The target is dihydrodipicolinate synthase from Oceanicoccus.

Target sequence: MEAQRQSIDDLARRHFGRQLNGQKDNDIALMQRLLDENIVTSRDVRQLQSMGLILGQILKSQKGLSWIIYIDKYGRSKALQVRGFEKEFIFPVTQISRKAEVGIRVNVAEIYKELEQTVIDIRNKPPF

Starting binder: SDFTEAEIAAMPPEVRAAYERGLPVVVVRPEEDEEEDEEGYVYYYVGAGSRDEAKYYYRRRRAQ

Computed backbone of the complex, before any changes:
């Protein structure tokens, strides 16, 4: 996870003289600039996934979530789990890349709000 | 295969038997960096293509 975060931080430092600091508004704004200025494009899947990971780390910190590894016949994915809701998972890593792949303009703040709403929705369910 | 030999060996006996019969298995475990802050359970969902369709699951505390 740190190498992926560092890759995006390096881009922000090189192109804007700015750094990721783990704060929602700062990091979202920097990632939005990287996309809007075509420094990271829809073809840069690994960098788009690193941005999704950064959103996941912010969400984890703000909502008190835990990283888990989800393993099935298709491979291994990182996901966030809400404590007490063992059948509910949030998959932040591909949220930016999925939208970029189909040509939708990526709004990083909107994607983050959707992730937040998913946490709220999970916590409003019965815990079984 | 989808799982390493070590992962298969770590499966509870009933999960491993199902896996060896060709039934789908989903494994969910804590990410390595989470072990100090969280209860370390490994979950096995057996007999379905996803956790939502699993026939049963098994929890065990993560080895550490």
């Amino acid at each position: 996870m740190e190498a992926q975060r560092q890759s995006i931080d390096d881009l922000a430092r090189r192109h804007f003289g700015r750094q990721l600091n783990g704060q929602k508004d700062n990091d979202i704004a920097l990632m939005q600039r990287l996309l809007d200025e075509n420094i990271v494009t829809s073809r840069d899947v690994r960098q788009l996934q690193s941005m999704g990971l950064i959103l996941g780390q912010i969400l984890k910190s703000q909502k008190g979530l835990s990283w888990i590894i989800y393993i099935d016949k298709y491979g291994r994915s990182k996901a966030l789990q809400v404590r007490g809701f063992e059948k509910e998972f949030i998959f932040p890593v591909t949220q930016i890349s999925r939208k970029a792949e189909v040509g939708i303009r990526v709004n990083v703040a909107e994607i983050y709000k959707e992730l937040e709403q998913t946490v709220i929705d999970i916590r409003n369910k019965p815990p079984f | 295969s989808d799982f390493t030999e070590a992962e298969i060996a770590a499966m509870p006996p009933e999960v491993r038997a199902a896996y060896e019969r060709g039934l789908p298995v989903v494994v969910v475990r804590p990410e390595e960096d989470e072990e100090e802050d969280e209860e370390g359970y490994v979950y096995y969902y057996v007999g379905a293509g996803s956790r939502d369709e699993a026939k049963y699951y098994y929890r065990r505390r993560r080895a550490q």

All structures and binding effects described here are predicted by computation, and none has been measured.

## Mutant 1: D2E and D52Y

In the starting binder, our first parent, loop residue D2 makes a backbone hydrogen bond with target R76, and D52, in another loop, grazes target K87. What happens if we lengthen the first and make the second aromatic?

Result: Predicted binding is about the same, and the parent stays. E2 only brushes target K73, while Y52 forms a backbone hydrogen bond with K87, so a loss and a gain may cancel.

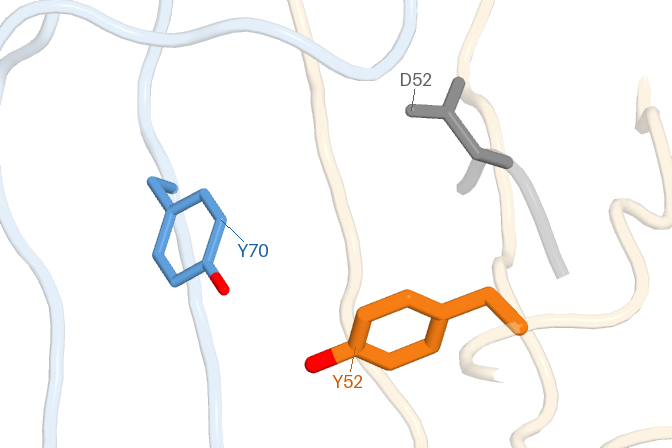
D52Y near target Y70, with the old binder laid onto the new pose, the old side chain in gray, the new one in orange and the target in blue. Each close-up shows one of several predicted models, with close polar atoms joined by dashes; the description keeps to bonds found in a majority of the models.

## Mutant 2: E7V and R59K

E7, in the binder's first helix, forms a salt bridge with target R76, while R59, in its third strand, has no lasting contact. How do valine and lysine compare?

Result: The mutant is a comparable predicted binder and is set aside. V7 just reaches target I71, K59 has no steady partner, and binder R29 lies near the like-charged R76. The salt bridge appears dispensable.

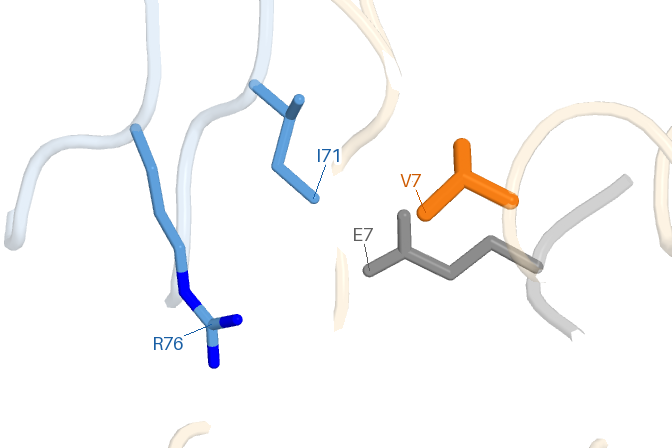
E7V beside target I71 and R76.

## Mutant 3: Y43P and R51D

Y43, in the binder's second strand, rests against target E86. Loop residue R51 hydrogen-bonds to the backbone of target K87 and leans on F89. What do a proline and a reversed charge do?

Result: This is a far poorer predicted binder, with no reliable placement on the target, so we keep the parent. Proline lacks the backbone NH that strands use for pairing, and aspartate may suit F89 badly. Either could be responsible.

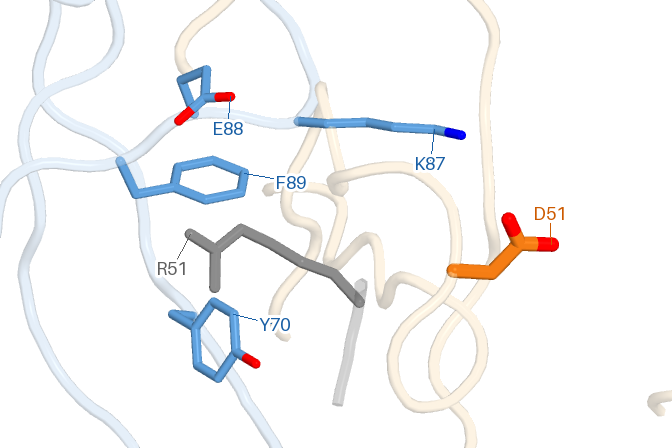
R51D overlaid on the parent's pose, near target Y70, K87 and F89.

## Mutant 4: R51P and D52S

Consider the same loop, where R51 meets target K87 and F89, and D52 lightly touches K87. What if these two become proline and serine?

Result: The mutant is a better predicted binder and becomes the parent. P51 nestles against target Y70, K87 and F89, while S52 still only grazes K87. Nearby, binder Y45 gains contact with F89, A54 a backbone hydrogen bond with K87, and Y57 a hydrogen bond to target E86, though binder E34 stops packing against target W67. A compact, rigid ring plausibly suits this aromatic patch, but the two changes are not tested apart.

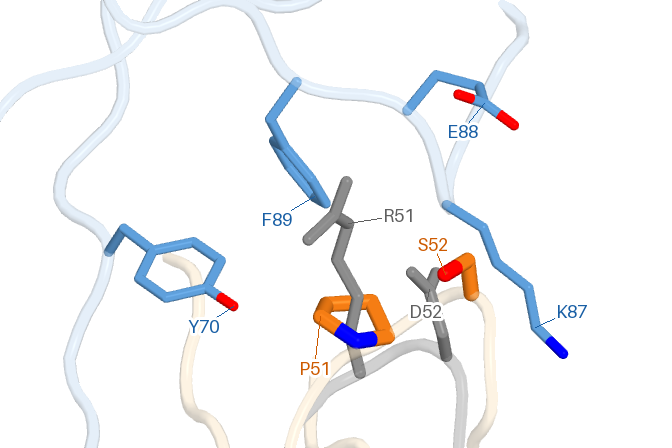
R51P and D52S with target Y70, K87 and F89.

## Mutant 5: R29E and A54G

R29, in the binder's first strand, pairs backbone to backbone with target I69 and lies against it. Loop residue A54 has its backbone hydrogen bond with target K87. How much do the side chains matter at such positions?

Result: We get a much poorer predicted binder with no dependable pose, and discard it. Glutamate might disturb the strand's packing or charge balance, or glycine might loosen the loop.

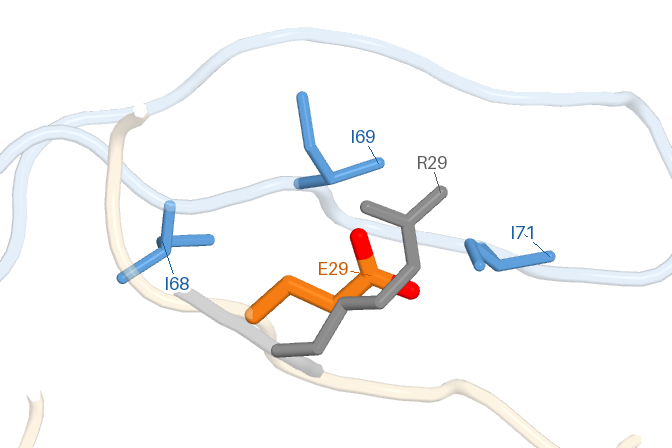
R29E placed on the parent's pose beside target I68, I69 and I71.

## Mutant 6: E31N and D33L

In the loop after that strand, E31 pairs its backbone with target W67 and touches W67, I68, I69 and K78. Binder D33 has no steady contact. What comes of making both neutral?

Result: This too is a far poorer predicted binder, and the parent stands. No trustworthy pose shows why. The loop may need some negative charge near target K60 and K78, or its shape may have shifted.

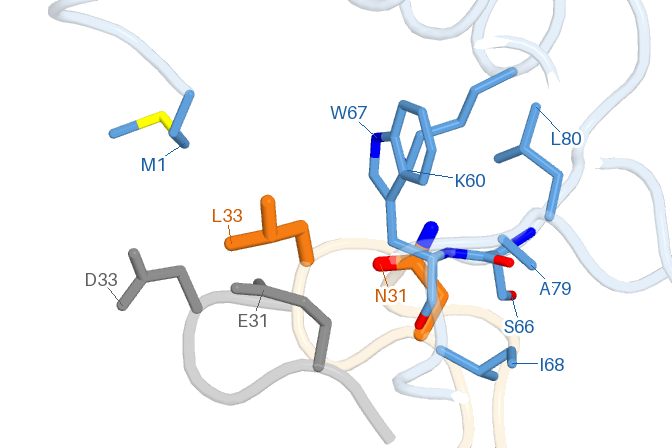
E31N and D33L on the parent's pose, near target K60, S66, W67 and I68.

## Mutant 7: V26F

V26, in the binder's first strand, sits against target Y70. What does an aromatic ring do in its place?

Result: Predicted binding is essentially unchanged, so valine stays. F26 reaches target D72 as well as Y70, but binder Y43 and R59 lose their hydrogen bond and salt bridge to target E86. There seems to be room for bulk, with no net reward.

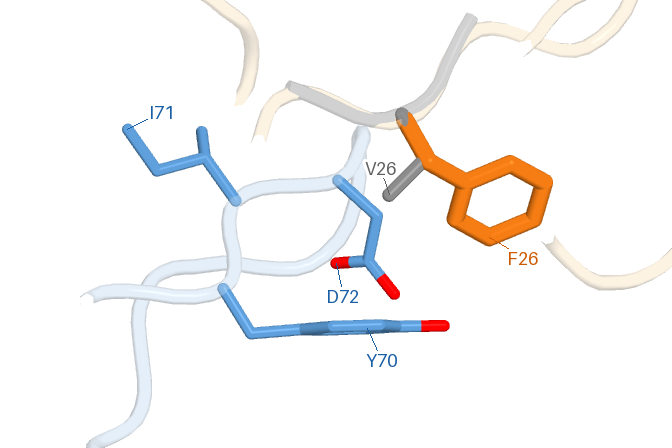
V26F next to target Y70, I71 and D72.

## Mutant 8: D37E and P51I

Binder loop residue D37 makes no regular contact, whereas P51 touches target Y70, K87 and F89. How do a longer acid and a branched hydrophobic residue fare?

Result: They make a poorer predicted binder and are dropped. E37 remains unengaged, and I51 keeps Y70 and F89 but loses K87. That points tentatively to position 51, where proline may shape the loop in a way that hydrophobicity alone cannot.

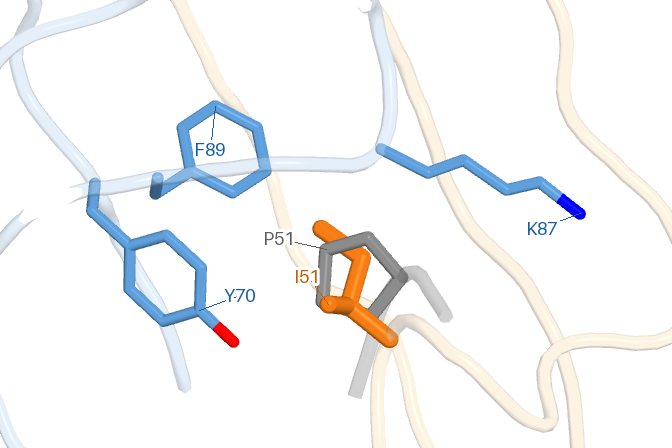
P51I among target Y70, K87 and F89.

## Mutant 9: S1Q and E31I

S1, at the binder's tip, skims target K73. E31 has its backbone bond to target W67 and contacts with W67, I68, I69 and K78. Where do glutamine and isoleucine leave us?

Result: The mutant is a similar predicted binder and is not adopted. Q1 makes backbone hydrogen bonds with target Y74 and R76, and binder D2 and F3 engage K73. I31 keeps the packing but loses the backbone bond. These effects may offset each other, and position 31 apparently need not be acidic.

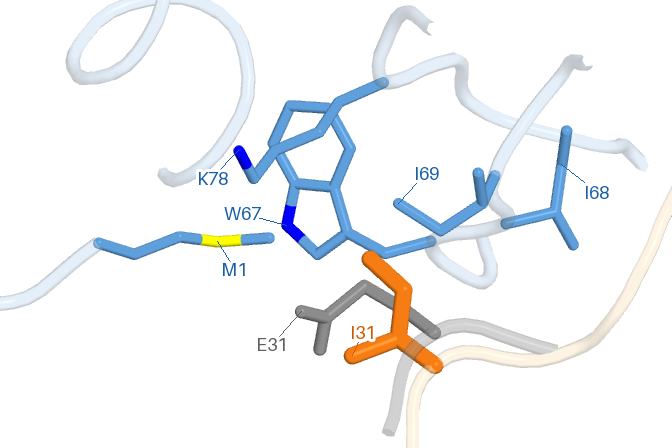
E31I with target W67, I68, I69 and K78.

## Mutant 10: D33F and E34I

Binder D33 has no fixed partner, but its loop neighbor E34 forms a salt bridge with target K60, touches S66 and hydrogen-bonds to the backbone of W67. What if both turn hydrophobic?

Result: The mutant is a far poorer predicted binder that cannot be placed with confidence, and we keep the parent. Losing E34's polar contacts is a likely cause. This mutant also shares a hydrophobic residue at 33 with mutant 6, so that position is suspect too.

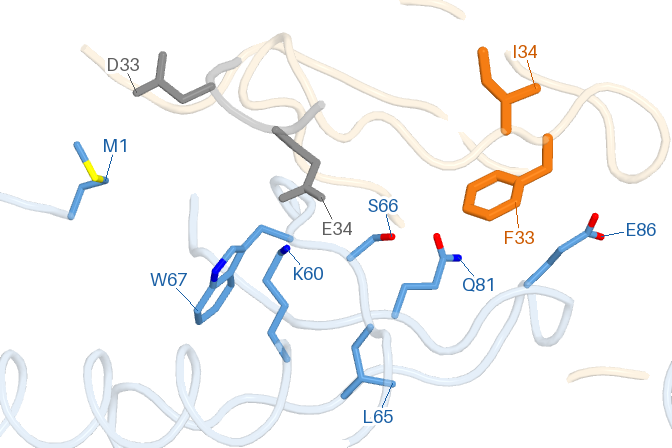
D33F and E34I laid onto the parent's pose, near target K60, S66 and W67.

## Mutant 11: V28L

V28, in the binder's first strand, fits among target I68, Y70 and F89. What difference does leucine make?

Result: Leucine gives a poorer predicted binder, so valine remains. L28 touches the same residues and binder E31 gains target M1, but Y43, Y45 and Y57 of the binder lose interactions with target E86, F89 and K87, respectively. Leucine branches farther from the backbone, and that shape may unsettle the surrounding tyrosines.

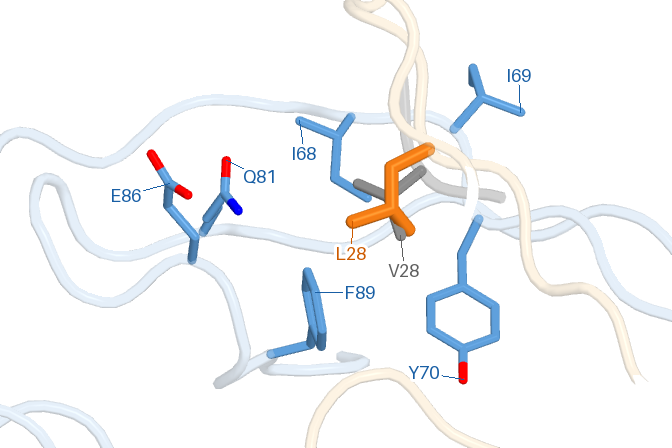
V28L with target I68, Y70, E86 and F89.

## Mutant 12: E31A and D33E

Return to the binder loop where E31 lies against target W67, I68, I69 and K78, and D33 has no steady partner. What if we shorten the first and lengthen the second?

Result: This is a better predicted binder, and both changes pass into the new parent. A31 keeps the backbone bond to W67 and the packing from W67 to I69. E33 now forms a salt bridge with K78 and touches target M1. Elsewhere, binder D2 meets target K73, while binder Y43 and R59 lose their polar links to target E86. The pair may divide the work, with alanine on the hydrophobic surface and glutamate at the lysine.

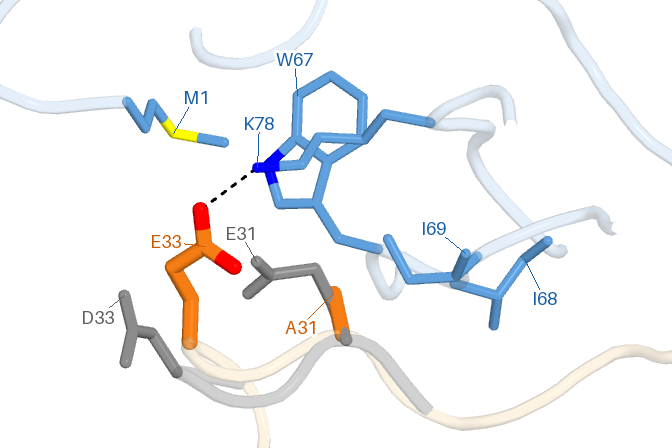
E31A and D33E beside target M1, W67, I68, I69 and K78.

## Mutant 13: Y56K

Y56, in the binder's third strand, has no persistent contact with the target. Does a positive charge here matter?

Result: The mutant is an equivalent predicted binder, and the parent is retained. K56 finds no partner either, although binder Y43 regains its hydrogen bond to target E86. The position probably lies outside the working interface.

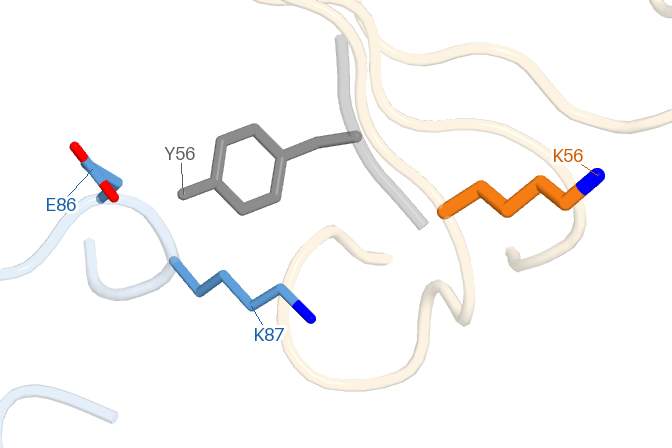
Y56K with target E86 and K87.

## Mutant 14: V28I

Binder V28 still sits among target I68, Y70 and F89. How does isoleucine, an isomer of leucine, behave there?

Result: Predicted binding holds level, and we stay with valine. I28 keeps the same partners, while binder Y45 shifts from target F89 to K87. Isoleucine, like valine, branches at the beta carbon and favors strands, which may explain why it is tolerated better than leucine.

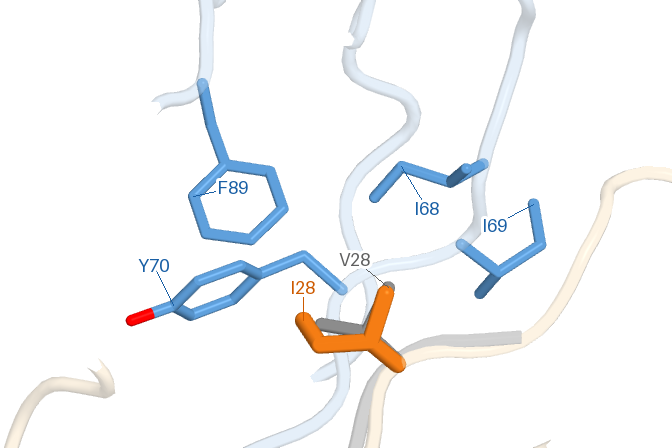
V28I against target I68, Y70 and F89.

## Mutant 15: Y57T

Y57, in the binder's third strand, touches target K87 in the starting design but has no steady contact in the current parent. What follows from swapping it for threonine?

Result: The mutant is a better predicted binder and takes over as parent. T57 only brushes K87, binder Y45 settles against that lysine, and binder F3 loses contact with target D72. These contacts explain little. Threonine may stabilize the strand or leave more room for Y45.

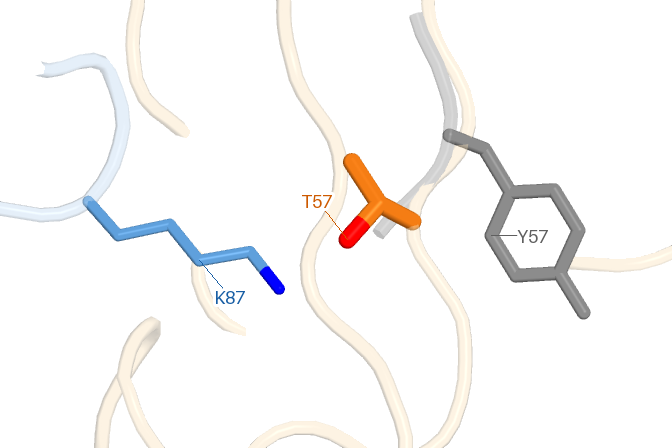
Y57T near target K87.

## Mutant 16: V26A

Back in the binder's first strand, V26 rests on target Y70. What happens when we trim it to alanine?

Result: We get a poorer predicted binder and keep valine. A26 still touches Y70, and binder D2 and F3 even gain contacts with target R76 and D72. Alanine probably covers less of the ring and supports the strand less well than valine or phenylalanine.

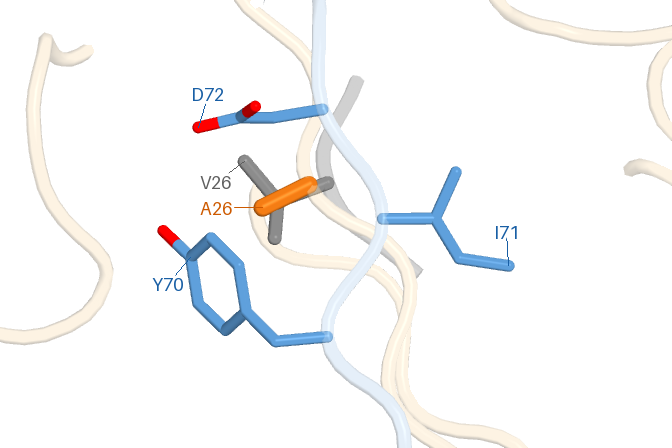
V26A beside target Y70, I71 and D72.

## Mutant 17: R29D and Y45F

Binder R29 pairs with and lies against target I69, close to the like charge of target R76. In the binder's second strand, Y45 hydrogen-bonds to the backbone of target E86 and touches K87. What if we reverse the charge and remove the hydroxyl?

Result: The mutant is a far poorer predicted binder, lacks a credible pose and is dropped. Both mutants with an acid at 29 fare badly despite the nearby R76, which casts suspicion on that change. Neither isolates it, and Y45's hydroxyl may matter too.

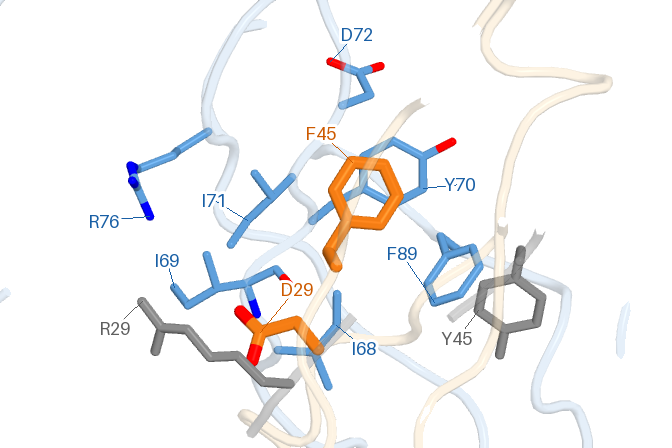
R29D and Y45F on the parent's pose, with target I69, Y70, R76 and F89.

## Mutant 18: D2A and E33D

Binder D2 makes glancing contact with target D72, K73 and R76, while binder E33 touches target W67 and forms a salt bridge with K78. What does shortening both loop residues do?

Result: This is about as good a predicted binder as the parent, which stays. A2 rests on K73 and makes a backbone hydrogen bond with R76, and binder Y43 regains its bond to target E86. D33 loses W67 but keeps the salt bridge, suggesting that charge matters more than length here.

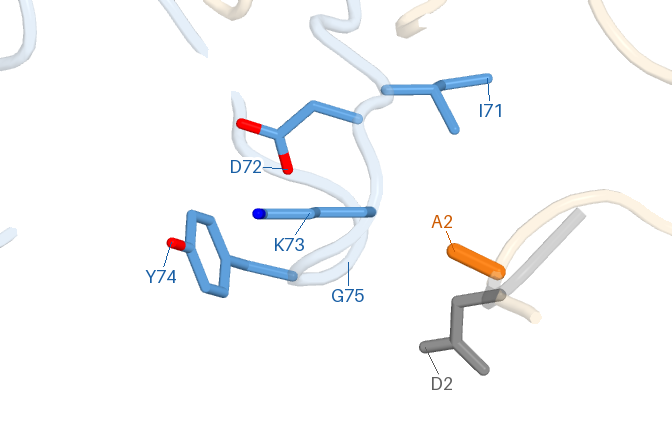
D2A near target D72, K73 and Y74.

## What the target wants

The best design is mutant 15, a far better predicted binder than the start. It carries E31A, D33E, R51P, D52S and Y57T.

Final binder: SDFTEAEIAAMPPEVRAAYERGLPVVVVRPAEEEEEDEEGYVYYYVGAGSPSEAKYTYRRRRAQ

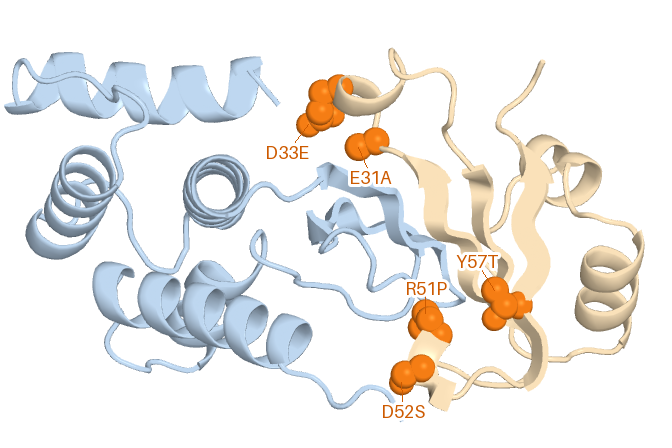
The final complex, with the target in pale blue, the binder in pale orange and the side chains that differ from the start as orange spheres.

The predictions favor a binder that pairs its backbone with the target's strand, through V27, R29 and A31 opposite target I71, I69 and W67. Alongside, the hydrophobic surface of target I68, Y70 and F89 is best met by valine or isoleucine at binder position 28, valine or phenylalanine at 26, and proline at 51, introduced together with serine at 52. Threonine is preferred to tyrosine at 57, though it has little direct contact.

Around this core, the favored design combines alanine at 31 with acids at 33 and 34, which face target K78 and K60. It keeps Y43 and Y45 against the target's E86–K87 loop, and F3 on target I71. Binder positions 1, 2, 7, 56 and 59 appear tolerant of the changes tried.

The predictions disfavor leucine at 28 and alanine at 26. With less certainty, because these changes come in pairs, they also argue against an acid at 29, hydrophobic residues at 33 and 34, proline at 43, and aspartate or isoleucine at 51.